Side-chain replacements in a nanobody against ApaG

The target was the Co2+/Mg2+ efflux protein ApaG from a Myxococcales bacterium.

Target sequence: MSRRQHGILVTARAQYIPEQSDPAQHRWFFAYRVRILNQGHFPAKVLRRHWVISNGRGEVEEIEGEGVIGATPWLPPTAAFEYTSFCPLPTPNGMMRGGLSLVRDDGQEFQVEIPAFELVSSEELLQ

Starting nanobody, numbered sequentially rather than by an antibody scheme: EVQLVESGGGVVQPGGSLRLSCVASRISFEILQMAWYRQTPGNQRDWLATINLVGGAIYADSVKGRFTVSRDNAKNTVYLQMNSLRPEDTALYYCRDADGGYWGQGTLVTVSS

In silico complex, binder last:
Amino acid sequence: MSRRQHGILVTARAQYIPEQSDPAQHRWFFAYRVRILNQGHFPAKVLRRHWVISNGRGEVEEIEGEGVIGATPWLPPTAAFEYTSFCPLPTPNGMMRGGLSLVRDDGQEFQVEIPAFELVSSEELLQ
Amino acid sequence: EVQLVESGGGVVQPGGSLRLSCVASRISFEILQMAWYRQTPGNQRDWLATINLVGGAIYADSVKGRFTVSRDNAKNTVYLQMNSLRPEDTALYYCRDADGGYWGQGTLVTVSS
Repeated sequence: MSRRQHGILVTARAQYIPEQSDPAQHRWFFAYRVRILNQGHFPAKVLRRHWVISNGRGEVEEIEGEGVIGATPWLPPTAAFEYTSFCPLPTPNGMMRGGLSLVRDDGQEFQVEIPAFELVSSEELLQ
Repeated sequence: EVQLVESGGGVVQPGGSLRLSCVASRISFEILQMAWYRQTPGNQRDWLATINLVGGAIYADSVKGRFTVSRDNAKNTVYLQMNSLRPEDTALYYCRDADGGYWGQGTLVTVSS
């Protein structure tokens, strides 16, 4: 999924990681890859992330934190930052959505959305 | 709470190498993403690298190709191998849970001739 706002394009996708999962213990691990591309004419710096994570039982967790994977990348025009992180779920499926807070050189902060994407295990895909 | 102890800093000449260590305690270290940072006086901490739970790593452009992060989950330890050191690498180096947490004391690296 991708979304362009304020000249910033964000795409995100997930992949089930069976090697790190243990369904017998109700643990399904997903990797998700996020790409942040500055298609605008001015630099921006990623400051914070916000995630809303729902599982197959409808339970919701919200995460807010500084940076992405510990980084606060500075993105001049045409630059991209891509990273992978992980999301454990207690169900074989779920969904993530969220947002990033960024700042311009003049100190103006703005938000961009990360469109919802599904977390689906291999067993769910075969059905 | 995660407690982190950085070590391995010291004085080295330009072009030299050092390996920093970060030992974590009282946590499930194997499920954490860990990150390295550095700070010079009067400046904010700069992110250098993050290593994920399966050993994959991503680096800041300023250190890519010179620094390598690795982990040993059996020892609850993350390493930062620093090669081709330059005077501008002089800083206090920190490790941290990449998703946040308290900062440790850091370990000082000085690169000077």

All structures and statements about binding here come from computation, not from experiment.

The first step combined N52->D in the nanobody's CDR2 with D99->P in CDR3. N52 had rested against target F86, and D99 had formed a salt bridge with target R49. The pair was classed as strongly affinity-reducing in prediction, and no reliable complex emerged. Proline cannot form a salt bridge and constrains the backbone, so it may have disturbed CDR3, although the two replacements were not separated.

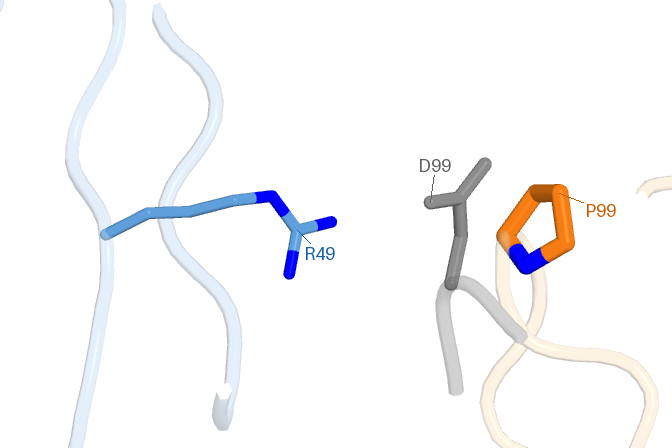
D99->P is overlaid on the earlier pose near target R49, with the old side chain gray, the new one orange and target residues blue. These views use one predicted model apiece and draw its polar contacts as dashes; a bond that most other predictions lack is treated as absent in the text.

The next step made Q33->H in CDR1, where the glutamine had hydrogen-bonded to target S85. This left the predicted hold on the target much looser than that of the current lead, still the starting design. The variant could not be placed with confidence. A rigid ring may fit poorly where a slender, flexible amide had reached the target strand.

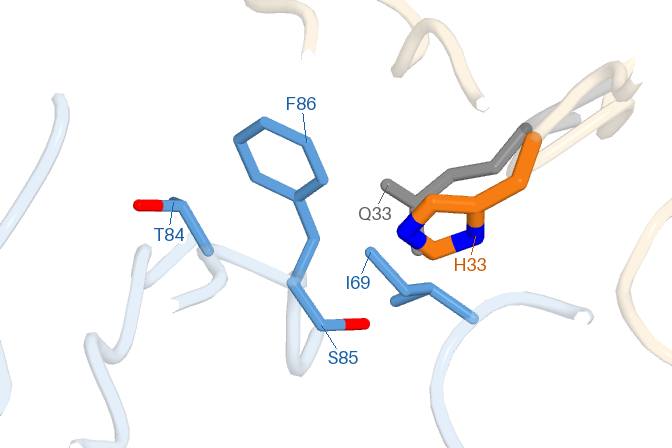
Q33->H is shown with target I69, T84, S85 and F86.

L53->H altered a CDR2 leucine that lay against target Q20, F29 and F86. According to the model, it probably impaired binding. Histidine kept both phenylalanine contacts and hydrogen-bonded to Q20, but neighboring binder V54 lost its contact with Q20. The new bond apparently did not compensate for putting a polar ring against a largely nonpolar patch.

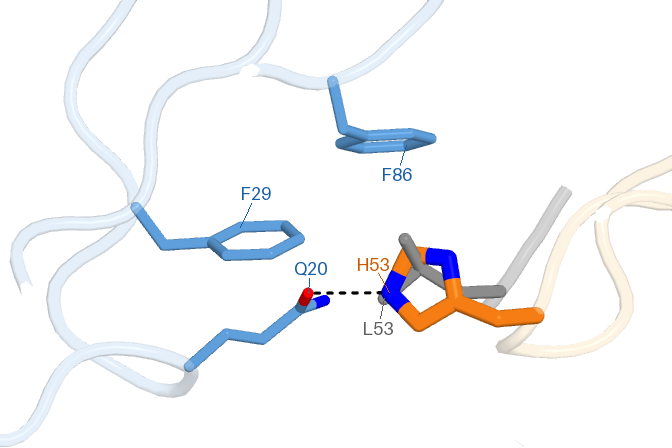
L53->H is shown with target Q20, F29 and F86.

V54->L in CDR2 was paired with G101->N in CDR3. V54 had touched target Q20, while G101 had no persistent contact. Predicted affinity rose, and this variant became the current lead. L54 reached target F86 as well as Q20, whereas N101 made no lasting contact. Better coverage of the aromatic ring by the longer leucine was a plausible cause, though neither replacement was tested alone.

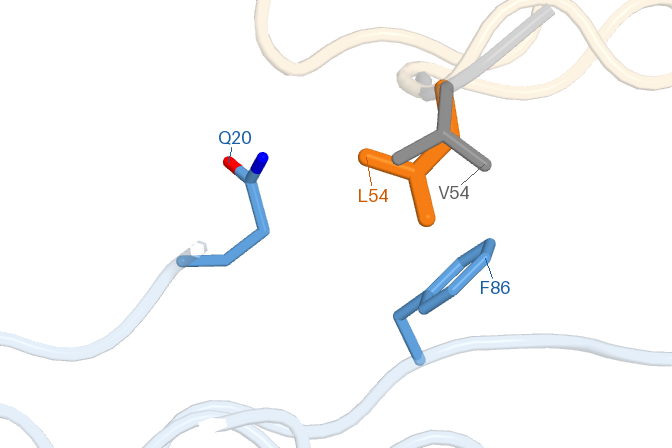
V54->L is shown with target Q20 and F86.

I58->V in CDR2 was then combined with R96->W and A98->N in CDR3. I58 had met target F81, R96 now only grazed target E66 and G70, and A98 lay against target I69. In the computational screen, the combination was predicted to weaken binding greatly, and it yielded no dependable pose. A bulky tryptophan or a polar asparagine might have been hard to accommodate near the target's I69 and G70 loop.

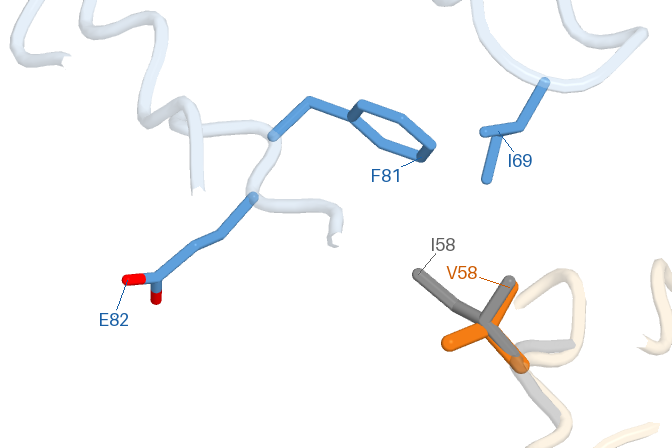
I58->V is overlaid on the earlier pose beside target I69, F81 and E82.

Another step joined Q33->Y with L53->I. Q33 supplied the hydrogen bond to target S85, and L53 covered target F29 and F86. The computed verdict was a large loss of affinity, with no trustworthy binding arrangement. Tyrosine repeated the introduction of a ring at position 33. Isoleucine remained nonpolar but branches closer to the backbone than leucine, which could also have spoiled the fit.

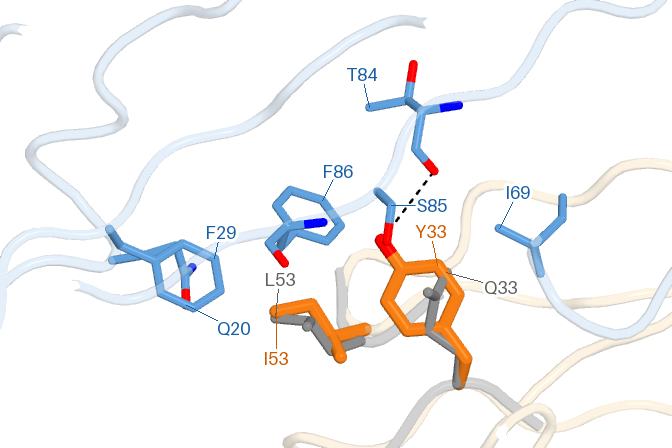
Q33->Y and L53->I are shown with target Q20, F29, I69, T84, S85 and F86.

L53->R and R96->K replaced the leucine on target F29 and F86 and the arginine at the fringe of target E66 and G70. The modelled grip became far looser than that of the current lead, and the binder's placement was uncertain. Lysine preserved the charge at position 96, so the new charge against two phenylalanines seemed the likelier difficulty.

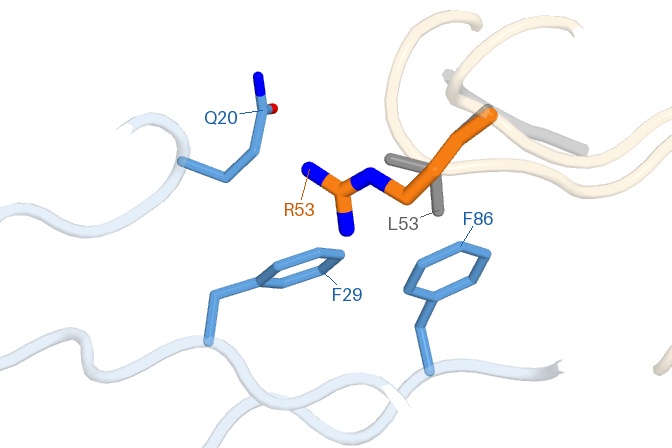
L53->R is shown with target Q20, F29 and F86.

N52->R, A98->S and D99->T changed the residues that met target F86, I69 and R49, respectively. Together they probably impaired binding severely, as computed, and no convincing complex formed. The set put a long cation beside an aromatic ring, placed a hydroxyl beside isoleucine and removed a salt bridge. Any of these might have contributed.

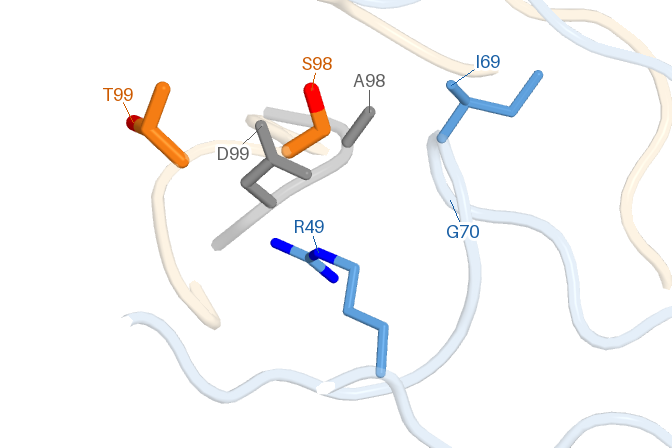
D99->T and A98->S are overlaid on the earlier pose near target R49, I69 and G70.

The following step made T50->V and L54->Q in CDR2, along with A98->H. T50 had both touched target I69 and hydrogen-bonded to its backbone, L54 lay on target Q20 and F86, and A98 also met I69. Expected affinity fell sharply, leaving no reliable pose. Valine resembles threonine in shape but lacks its hydroxyl, and the other replacements made nonpolar contacts more polar, so several explanations were possible.

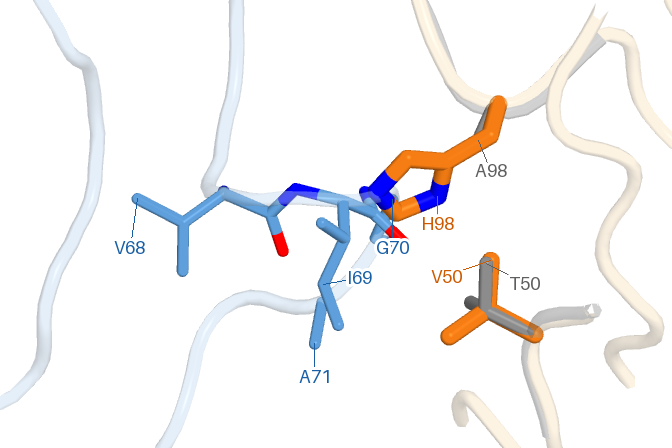
A98->H and T50->V are overlaid on the earlier pose near target V68, I69, G70 and A71.

L54->A, I58->V and R96->L shortened three side chains: one on target Q20 and F86, one on target F81 and one brushing target E66 and G70. The screen predicted much weaker binding and could not settle on a complex. Alanine was probably too short to cover F86, but the loss of charge at position 96 or the trimming at 58 could also have mattered.

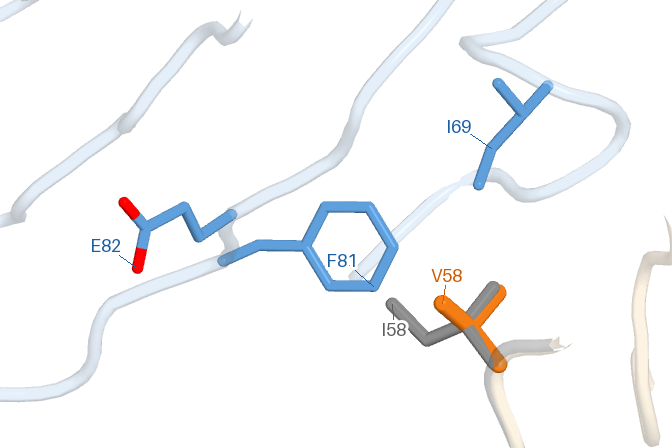
I58->V is overlaid on the earlier pose with target I69, F81 and E82.

Q33->Y, L54->R and I58->V were tried together, altering the contacts with target S85, with Q20 and F86, and with F81, respectively. This variant was labelled strongly affinity-reducing by the calculation and had no credible pose. A ring at position 33 was again a suspect, as was a charge in place of leucine 54. Having appeared only alongside other replacements, I58->V could not be judged from these results.

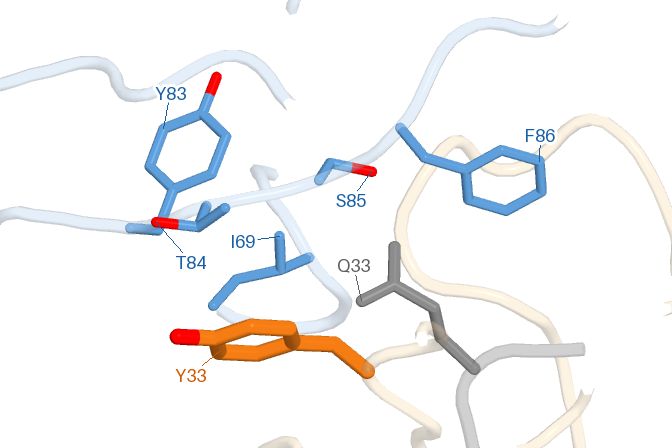
Q33->Y is shown with target I69, Y83, T84, S85 and F86.

F29->R in the binder's CDR1 was combined with N52->D and A98->V. Binder F29 had no stable target contact, N52 touched target F86, and A98 touched target I69. The predicted hold tightened, and all three replacements passed into the current lead. R29 still made no steady contact, D52 stayed on F86, and V98 met target G70 as well as I69.

Elsewhere, binder L32 gained contacts with target F29 and F86, Q33 moved its hydrogen bond from target S85 to the backbone of T84, and D99 lost its salt bridge to target R49. Added nonpolar packing may have outweighed that loss, though no single replacement could be credited. Aspartate 52 was evidently tolerable here, which suggested that proline 99 had been the greater problem in the first step.

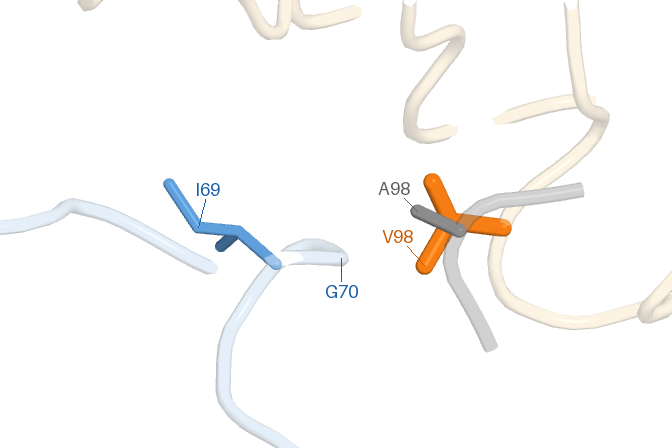
A98->V is shown with target I69 and G70.

I58->V was next made alone, at the CDR2 position resting on target F81. The model indicated that it probably improved binding, and the variant became the current lead. V58 kept F81 and added target I69, perhaps because the smaller side chain let the surfaces settle closer. The earlier losses involving this replacement may therefore have come from its partners, although the background had also changed.

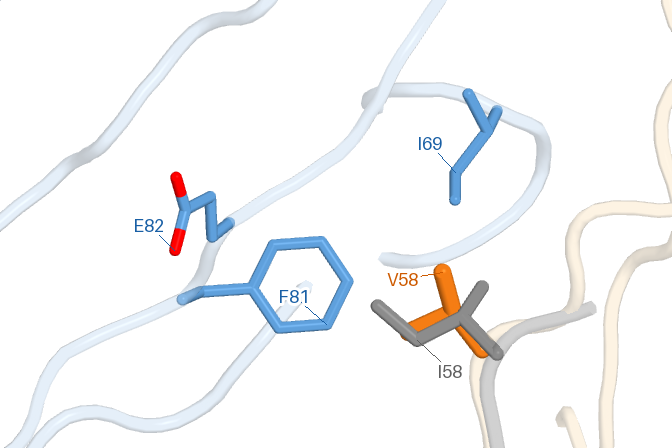
I58->V is shown with target I69, F81 and E82.

Q33->L was paired with V58->F. Q33 now lay on target I69 while hydrogen-bonding to the T84 backbone, and V58 touched target I69 and F81. Computed affinity fell relative to the current lead. L33 kept I69 but could not form the hydrogen bond, while F58 kept I69 and exchanged F81 for target Y83 and T84. Either the missing bond or the displaced packing could have explained the decline.

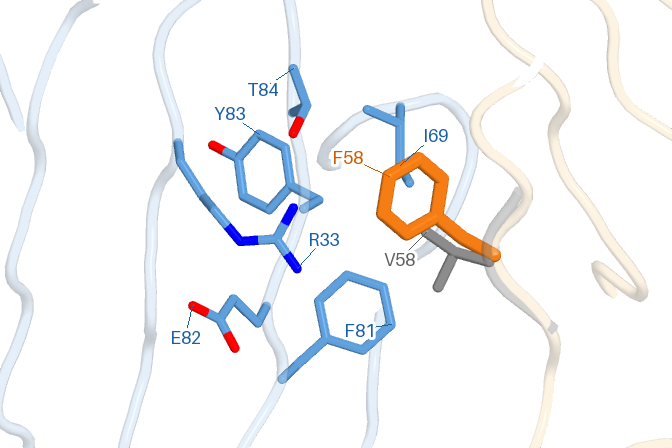
V58->F is shown with target R33, I69, F81, E82, Y83 and T84.

Q33->W and V98->W replaced the glutamine on target I69 and T84 and the valine on target I69 and G70. The screen predicted a severe weakening of binding, with no well-defined complex. Two large indole rings probably crowded the area around I69, in keeping with the other ring substitutions tried at both positions.

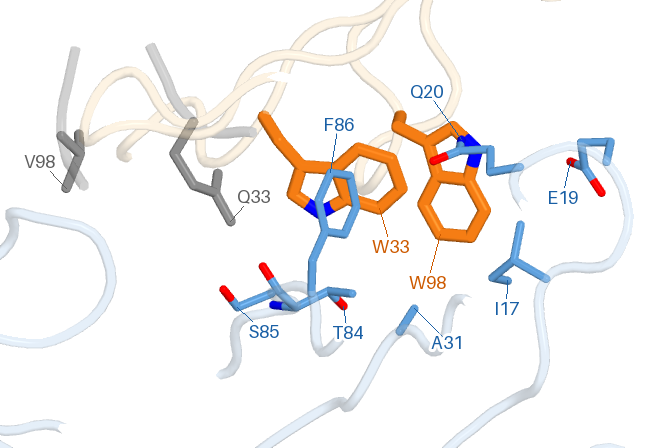
Q33->W and V98->W are shown with target I17, E19, Q20, A31, T84, S85 and F86.

E30->P changed a CDR1 glutamate that formed a salt bridge with target R27. It was rated roughly affinity-neutral in prediction, and the current lead was retained. P30 made no persistent target contact. The bridge apparently contributed little, as is common for ion pairs exposed to water, or else a stiffer loop offset its loss.

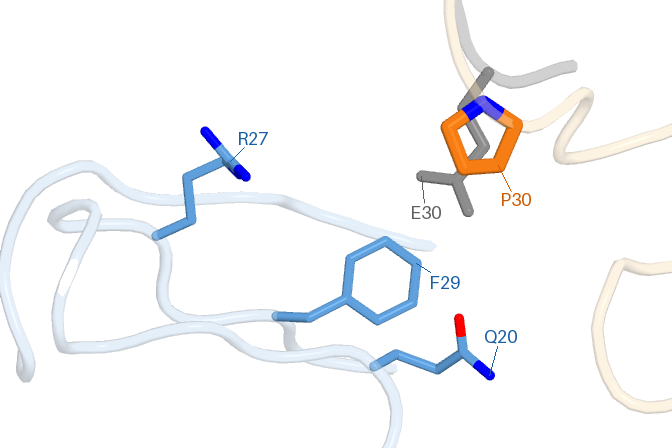
E30->P is shown with target Q20, R27 and F29.

L54->W was combined with D99->N. L54 lay against target Q20 and F86, while D99 by now only skimmed target R49. The expected hold on the target became much looser. W54 kept both contacts, but binder L53 lost target F29, and N99 had no steady contact. The large ring may have displaced its neighbor, although an effect of removing the charge at position 99 could not be excluded.

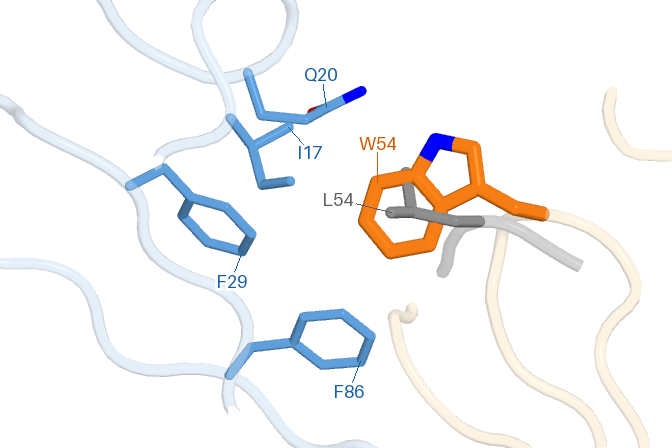
L54->W is shown with target I17, Q20, F29 and F86.

The best design overall was thus the one obtained when I58->V was made alone. It carried F29->R, N52->D, V54->L, I58->V, A98->V and G101->N, had a confidently modelled interface, and was predicted to bind far better than the starting nanobody.

Final sequence: EVQLVESGGGVVQPGGSLRLSCVASRISREILQMAWYRQTPGNQRDWLATIDLLGGAVYADSVKGRFTVSRDNAKNTVYLQMNSLRPEDTALYYCRDVDGNYWGQGTLVTVSS

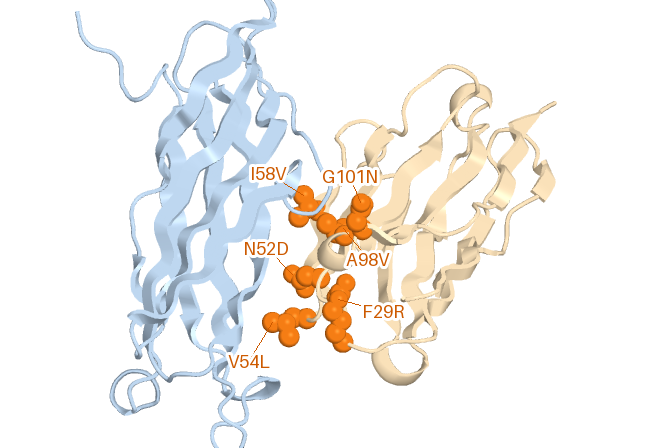
The final complex is shown with the target pale blue, the binder pale orange and side chains that differ from the start as orange spheres.

The predictions favored close, mostly nonpolar packing on two parts of ApaG. The patch formed by target Q20, F29 and F86 suited leucines at binder positions 32, 53 and 54, with D52 tolerated against F86. The target's I69 to A71 loop and nearby F81 suited compact valines at binder positions 58 and 98, alongside framework Y37 and W47, which were never varied. Binder Q33, Y37 and T50 supplied hydrogen bonds to the target backbone at T84, G70 and I69, respectively, and the results favored keeping glutamine at 33. The salt bridges to target R27 and R49 appeared less important.

The predictions argued against rings at binder position 33, histidine at 53 and, with less certainty because those replacements came in combinations, charged, polar or oversized side chains at 53, 54 and 98, a large ring at 58, and loss of the hydroxyl at 50. Overall, they favored medium-sized aliphatic side chains that extended the packing while leaving the backbone hydrogen bonds in place.